# Nanobody design against non-histone chromosomal protein 6 from Akanthomyces

Target sequence (possibly a single domain): MPKAAAAPKRGARVEKKRAKKDPNAPKRGLSAYMFFANEQRENVREENPGVSFGQVGKILGERWKALSEKQRIPYEAKAAADKKRYEDEKAAYNSS

Starting nanobody (numbered sequentially along the chain, as is the target): QVQLVESGGGSVQPGESLRLSCQASGRGFSKLIMAWYRQAPGKQRELVARIFGRSFQVYGDSAWGRFTISRDNTRNTVYLQMTSLNVEDTAVYYCNGVDLDLNGDGPDEEYWGRGTQVTVSS

The predicted pose of the binder on its target:
Amino acid sequence: MPKAAAAPKRGARVEKKRAKKDPNAPKRGLSAYMFFANEQRENVREENPGVSFGQVGKILGERWKALSEKQRIPYEAKAAADKKRYEDEKAAYNSS
Amino acid sequence: QVQLVESGGGSVQPGESLRLSCQASGRGFSKLIMAWYRQAPGKQRELVARIFGRSFQVYGDSAWGRFTISRDNTRNTVYLQMTSLNVEDTAVYYCNGVDLDLNGDGPDEEYWGRGTQVTVSS
């Protein structure tokens, strides 16, 4: 929480206005759950016609929670690779 | 409002196979998340297998590679095919069904059968 009495000397780190979104900035990496959900979403929709977007999310969440650690490994690998992609792109972006 | 009745239990020798069935009555079988649990004497009930939708299957460690869960929505039935049975598989096997509360109207609904005994002994 910023201190108003000390704000002038410490304001260099606090941005006074929202940073504008740069469309060329790298996109953050996806989580393991997000890779799973993207893979499974259409199957869930086909098996559950008429359910809302939020209801599909609940179903995907329940399937994710049910996976064993062994079954999660491929998704964790995808997330780790995407995190490295993001970190490499961020380093290049910050150097330009 | 859903009733589950297991069948197919019995006594077999180690190495043999057995197929359990669970017949559901009532509405909405195809929406249920179906599962098999088991409880051996003196042990906690444990998940054996669960099936989401038509074919998304999850297995407990004790069942991995030996057991197969499947379902037939036209017959309102879920199956557990067990192979390579050993004495540690001796237990009462329970059918379980869960109806997720997708609308936020209340808790998920959970249903249990009364169980069927599987005994593996030489």

All structures and binding outcomes here were computed, and none was measured.

## 1. D101N

With D101N, predicted binding held steady. This CDR3 position kept its backbone hydrogen bond to target Lys58 after losing its negative charge, suggesting that the charge contributed little. Binder Asn103 lost its hydrogen bond to target Gln55 at no evident cost. The starting design remained the incumbent, the best so far.

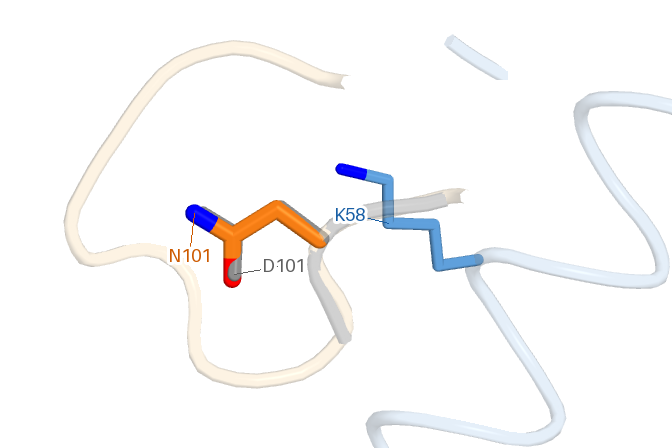
D101N beside target Lys58, with the old side chain in gray, the new one in orange and the target in blue. In every panel, a dashed line is a polar contact in that particular model; the text goes by what most predictions agree on, which may be fewer bonds.

## 2. V58F + L100F

The V58F + L100F variant was predicted to bind far more weakly than the incumbent, and no reliable complex emerged. In CDR2, Val58 had rested against target Ala66 and Leu67; in CDR3, Leu100 had lain against target Ile59 and Glu62. A phenylalanine ring may have been too bulky at either site, but the two effects could not be separated.

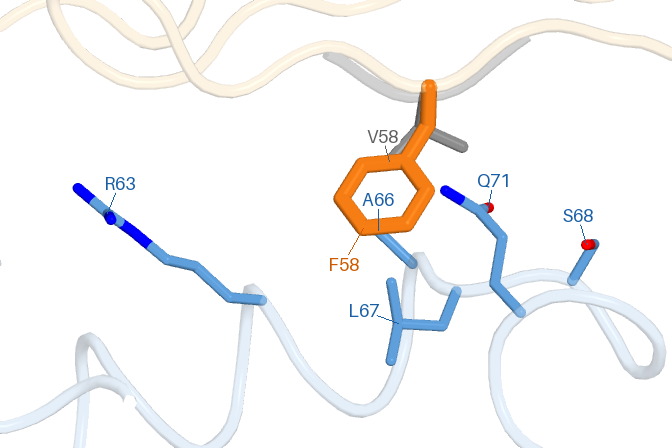
V58F overlaid on the earlier pose, with target Arg63, Ala66, Leu67, Ser68 and Gln71.

## 3. V98R

Next to the incumbent, the V98R variant bound the target better in the model. Val98 in CDR3 had made no consistent contact, whereas the long, positively charged arginine reached target Glu62 and formed a salt bridge. That pairing probably outweighed the loss of contact between binder Leu102 and target Lys58. This variant became the incumbent.

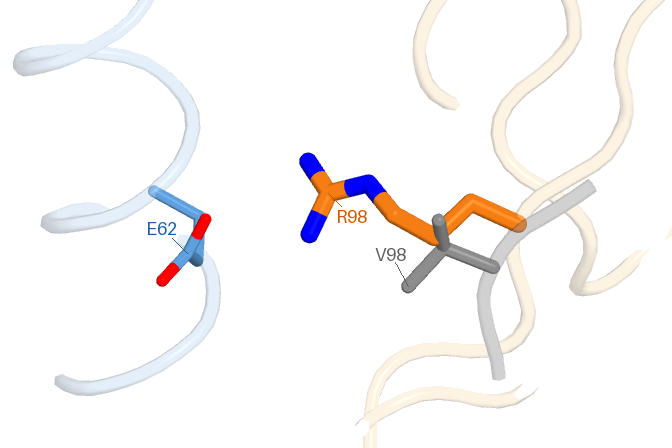
V98R with target Glu62.

## 4. R54K + D101N

Applied to the incumbent, R54K + D101N was predicted to be binding-neutral. Arg54 in CDR2 had shared a backbone hydrogen bond with target Glu47, which the lysine only grazed. Asn101 preserved the backbone bond to target Lys58. Binder Leu102 regained its contact with that lysine while binder Asn103 lost its bond to target Gln55, so the small changes may have cancelled. Neither substitution was kept.

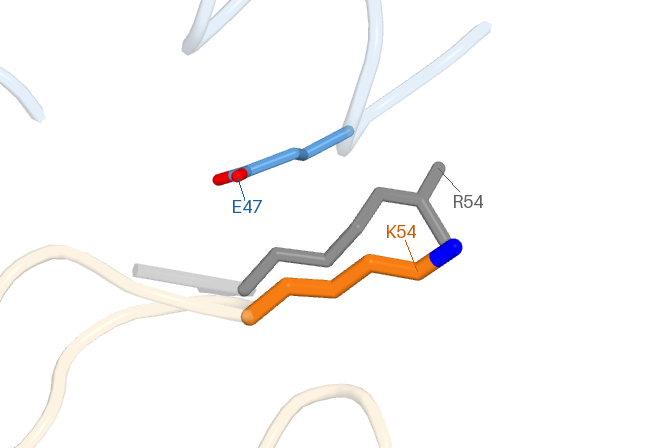
R54K with target Glu47.

## 5. G28D

With G28D, modelled binding stayed about the same. Neither glycine nor aspartate at this CDR1 position made lasting contact with the target, so the added charge apparently had no partner to attract or repel. The incumbent stood.

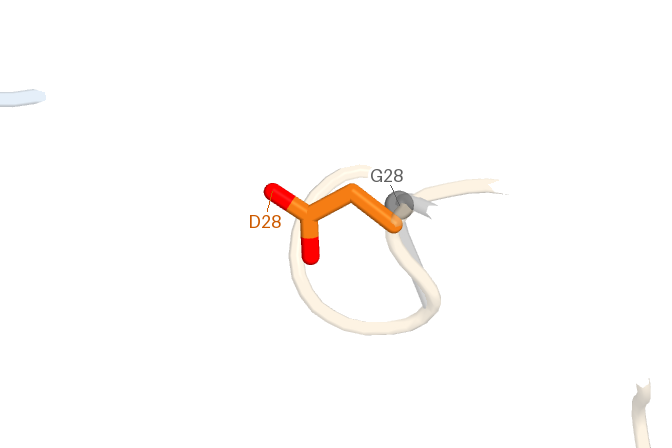
G28D, with no target residue near enough to be drawn.

## 6. F52L + R98D

The F52L + R98D binder was expected to bind much more weakly than the incumbent and could not be placed reliably on the target. Phe52 in CDR2 had lain across the target's helical residues Glu62, Arg63 and Ala66, a surface that leucine would cover less fully. Aspartate at binder position 98 replaced the salt-bridge partner of target Glu62 with a like charge. Either change could have done the damage.

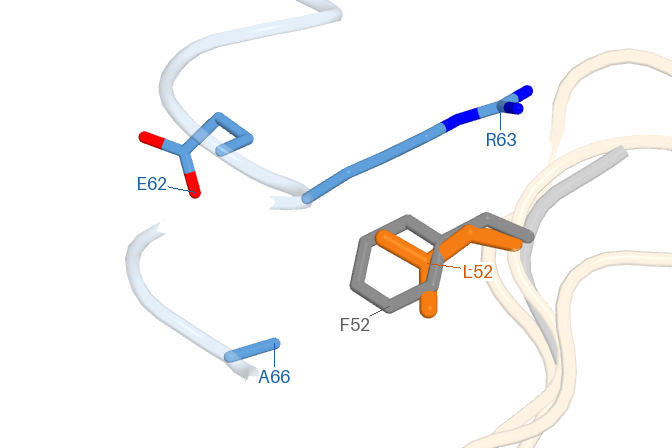
F52L superimposed on the earlier pose, with target Glu62, Arg63 and Ala66.

## 7. F52R + L102F

Compared with the incumbent, the F52R + L102F variant was predicted to bind far worse, with no trustworthy arrangement of the complex. Arginine at binder position 52 would put a positive charge near target Arg63. Leu102 in CDR3 had nestled against target Gln55 and Ile59, with a backbone hydrogen bond to Gln55, and a rigid ring may not have fitted there. The share of each substitution was unresolved.

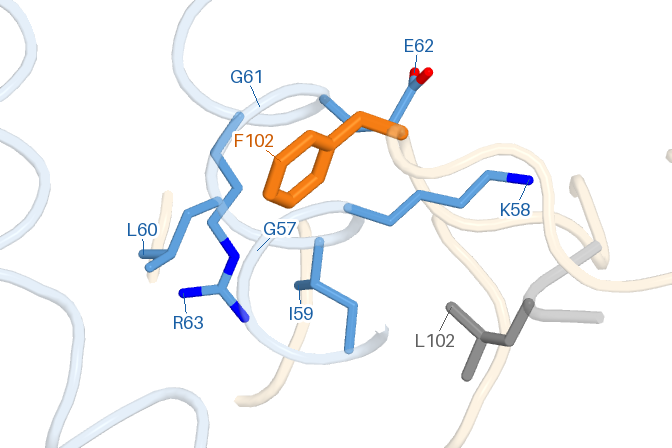
L102F laid onto the earlier pose, with the target stretch from Gly57 to Arg63.

## 8. F52Y

Introduced alone into the incumbent, F52Y disfavored predicted binding. The tyrosine still lay against target Arg63 and Ala66 but lacked the phenylalanine's contact with target Glu62. The two side chains differ only by a hydroxyl, which gained no hydrogen bond to the target and may have been awkward to accommodate. Phe52 was retained.

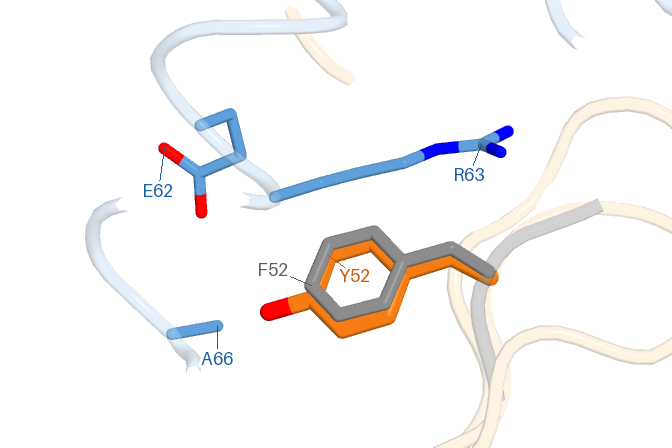
F52Y with target Glu62, Arg63 and Ala66.

## 9. N103D

With N103D, computed binding was essentially unchanged. Asn103 in CDR3 had formed a hydrogen bond to target Gln55, while the aspartate made only glancing contact. As in the variants carrying D101N, losing this bond seemed to cost little. The incumbent stayed in place.

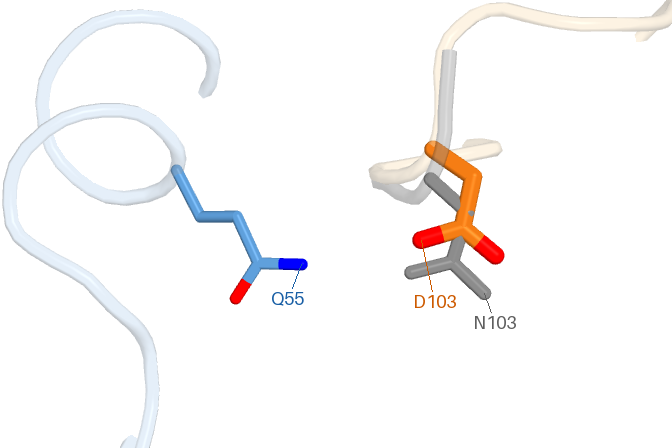
N103D with target Gln55.

## 10. F56L + N103D

The F56L + N103D binder was predicted to bind more strongly than the incumbent. Phe56 in CDR2 had sat against target Phe36, Gln40, Arg63 and Leu67; leucine kept all of these except Gln40. Its neighbor, binder Ser55, now touched target Asn43 and formed hydrogen bonds to target Glu47 and Arg63. Asp103 held the hydrogen bond to target Gln55 this time, while the binder's framework residue Trp64 lost contact with target Gln71.

Because N103D alone had been neutral, F56L was the likelier source of the gain, although it was not tested by itself. The smaller hydrophobic side chain may have let the loop settle closer and brought Ser55 within reach. Both substitutions were carried forward in the new incumbent.

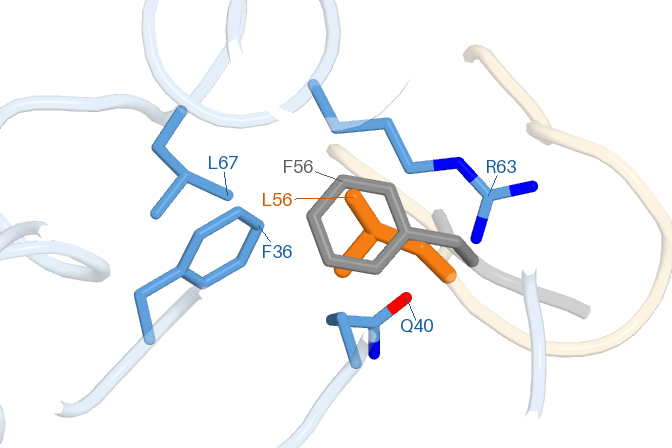
F56L with target Phe36, Gln40, Arg63 and Leu67.

## 11. G53Y + Q57S

Next to the incumbent, the G53Y + Q57S variant was expected to bind much worse, and its position on the target was uncertain. Gly53 in CDR2 had just brushed target Glu47 and Arg63, so a tyrosine could have crowded the interface or distorted the loop. Binder Gln57 had shared a backbone hydrogen bond with target Gln71, which serine could in principle preserve. That made G53Y the more plausible cause, though neither was isolated.

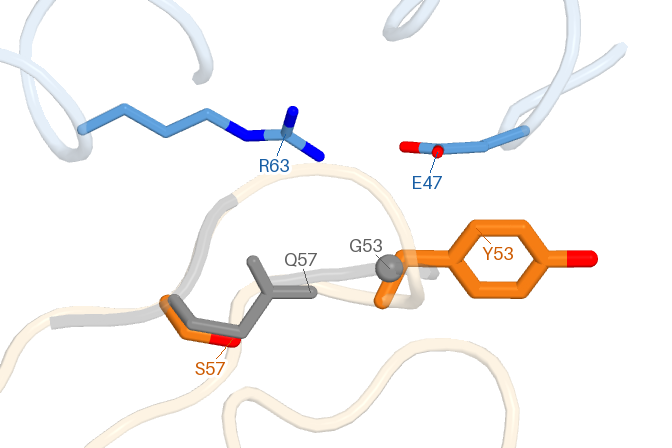
G53Y + Q57S with target Glu47 and Arg63.

## 12. F52Y + R98K

Applied to the incumbent, F52Y + R98K disfavored binding in the model. Tyr52 touched target Arg63 and Ala66, just as Phe52 did in this incumbent. Lys98 kept a positive charge but made no consistent contact, so the salt bridge to target Glu62 disappeared. Binder Ser55 gained a hydrogen bond to target Gln40, and binder Leu102 lost its backbone bond to target Gln55. Since F52Y had already been unfavorable alone, the cost of the lysine remained unclear.

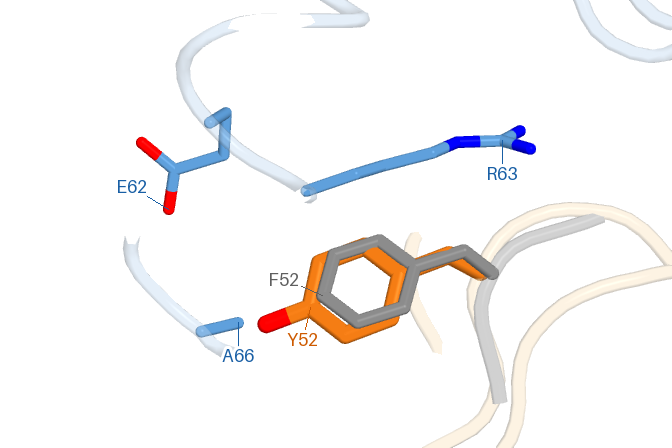
F52Y with target Glu62, Arg63 and Ala66.

## 13. D101N

With D101N, now on the incumbent carrying Arg98, Leu56 and Asp103, predicted binding again held steady. The backbone hydrogen bond to target Lys58 persisted, and binder Trp64 recovered its contact with target Gln71. Aspartate and asparagine appeared interchangeable here, and Asp101 stayed.

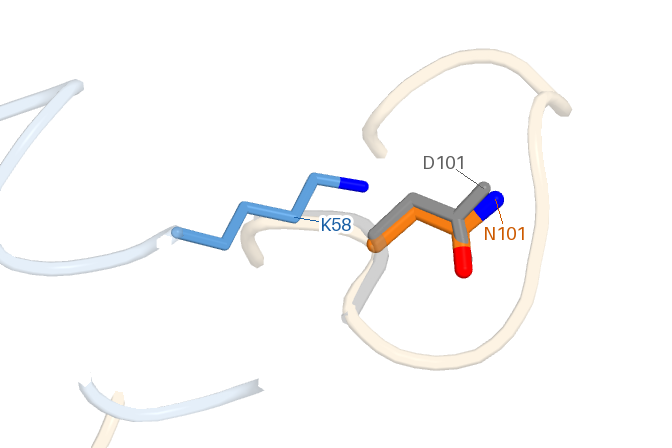
D101N with target Lys58.

## 14. F52M

The F52M binder was computed to bind more weakly than the incumbent. Methionine still reached target Arg63 and Ala66, but binder Ser55 lost its contact with target Asn43 and its hydrogen bonds to target Glu47 and Arg63. New packing between binder Arg54 and target Glu47 did not compensate. A flexible chain may have supported the CDR2 loop less well than the flat ring of Phe52.

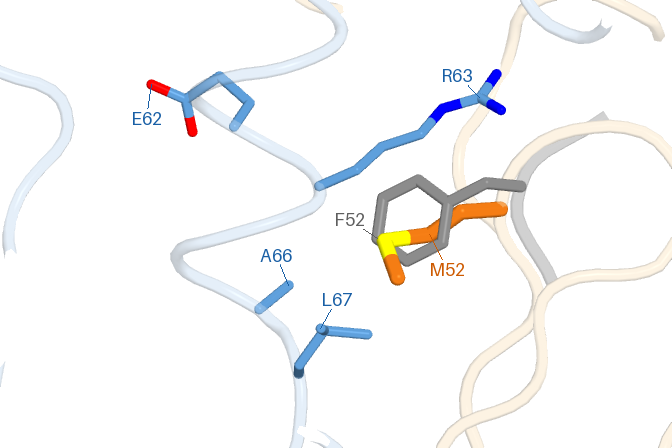
F52M with target Glu62, Arg63, Ala66 and Leu67.

## 15. F52Y + R98Y

Set against the incumbent, the F52Y + R98Y variant was predicted to bind far worse. Tyr52 again met target Arg63 and Ala66, while the uncharged Tyr98 found no stable partner in place of the salt bridge to target Glu62. Binder Leu102 lost its backbone bond to target Gln55, although binder Trp64 gained contact with target Gln71 and binder Leu100 with target Lys58.

The drop exceeded that of F52Y + R98K, suggesting that tyrosine suited position 98 less than lysine did. The contacts alone did not explain the difference.

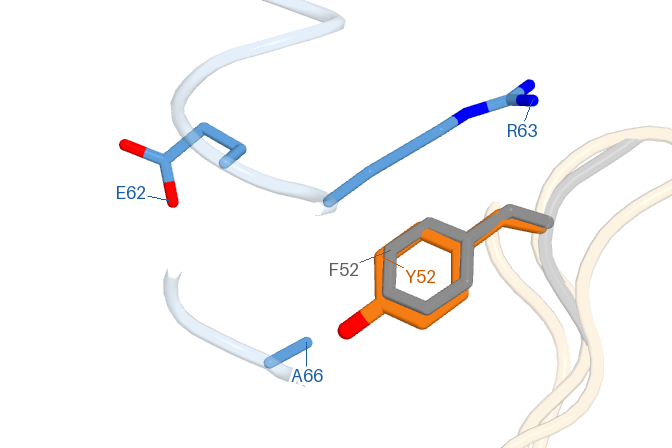
F52Y with target Glu62, Arg63 and Ala66.

## 16. I33N + F52D

Applied to the incumbent, I33N + F52D strongly disfavored predicted binding and left no dependable model of the complex. Ile33 in CDR1 had only skimmed target Glu62. Aspartate at binder position 52 removed the ring that covered target Arg63 and Ala66 and put a negative charge near target Glu62. Earlier results at position 52 pointed toward F52D, but I33N may also have contributed.

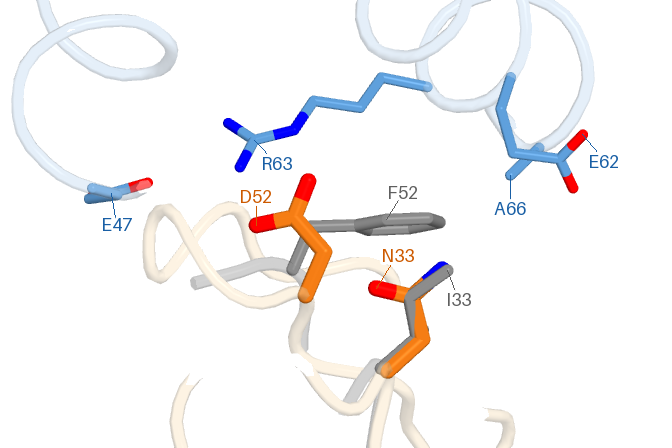
I33N + F52D overlaid on the earlier pose, with target Glu47, Glu62, Arg63 and Ala66.

## 17. L56K

With L56K, predicted binding weakened sharply, and the binder had no well-defined placement. Leu56 had fitted against target Phe36, Arg63 and Leu67. Lysine would bring a positive charge into this largely hydrophobic patch, next to an arginine. Both phenylalanine and leucine had been accommodated, so the site appeared to need a nonpolar side chain.

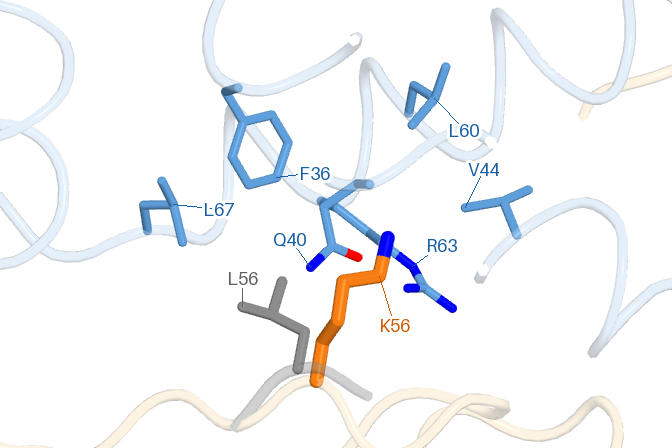
L56K superimposed on the earlier pose, with target Phe36, Gln40, Val44, Leu60, Arg63 and Leu67.

## 18. L100G

The L100G binder was expected to bind more weakly than the incumbent. Leu100 had packed against target Ile59 and Glu62, whereas glycine retained only a faint contact with Glu62. Further along CDR3, Leu102 and Asp103 both lost their hold on target Gln55. Binder Asp101 gained a backbone bond to target Glu62 and binder Trp64 touched target Gln71, but these did not offset the losses. The leucine probably both covered hydrophobic surface and steadied the loop.

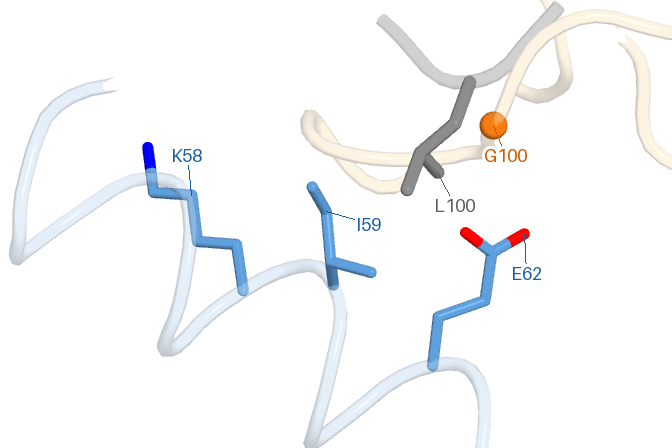
L100G with target Lys58, Ile59 and Glu62.

## 19. R54K

Next to the incumbent, the R54K variant bound about equally well in the prediction. Lysine preserved the positive charge and the backbone hydrogen bond to target Glu47, while binder Leu102 lost its backbone bond to target Gln55. Either basic residue seemed acceptable at this position, and Arg54 was kept.

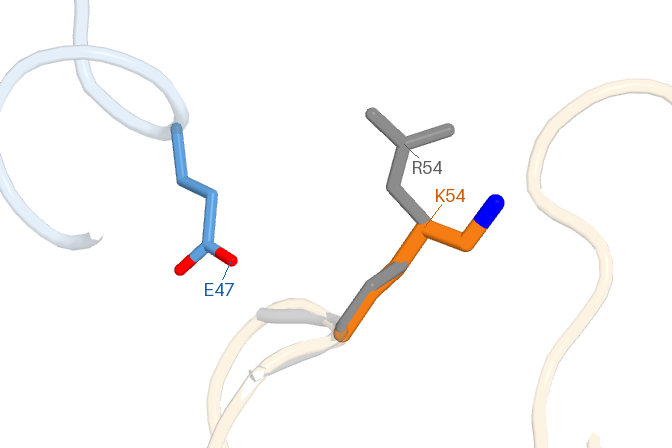
R54K with target Glu47.

## Best design and what the target wants

The best design was variant 10, carrying V98R + F56L + N103D relative to the start. It was predicted to bind far better than the starting nanobody, with moderate confidence in the modelled interface.

Final sequence: QVQLVESGGGSVQPGESLRLSCQASGRGFSKLIMAWYRQAPGKQRELVARIFGRSLQVYGDSAWGRFTISRDNTRNTVYLQMTSLNVEDTAVYYCNGRDLDLDGDGPDEEYWGRGTQVTVSS

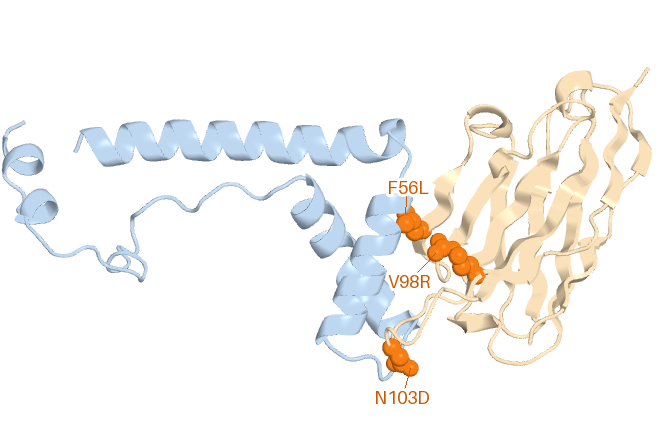
The whole final complex, with the target in pale blue, the binder in pale orange and the side chains that differ from the start as orange spheres.

The predictions favored a binder that gripped the target's helical surface with CDR2 and CDR3. In CDR2, they favored phenylalanine at position 52 over target Arg63 and Ala66, where even tyrosine or methionine fell short. Position 56 called for a hydrophobic side chain against target Phe36, Arg63 and Leu67, with leucine apparently best. Alongside it, binder Ser55 hydrogen-bonded to target Glu47 and Arg63, and binder Val58 rested on target Ala66, Leu67 and Gln71.

In CDR3, the predictions favored arginine at position 98, the only residue tried there that formed a salt bridge with target Glu62. Binder Leu100 and Leu102 supplied aliphatic packing around target Ile59. Other binder positions were more forgiving: 54 accepted arginine or lysine, 101 and 103 accepted aspartate or asparagine, and 28 lay outside the interface.

The models argued against replacing the binder's Phe52 or Arg98, putting lysine at 56, or stripping the side chain from 100. Aromatic rings at binder positions 53, 58, 100 and 102 also looked risky, though each was tried only together with another substitution.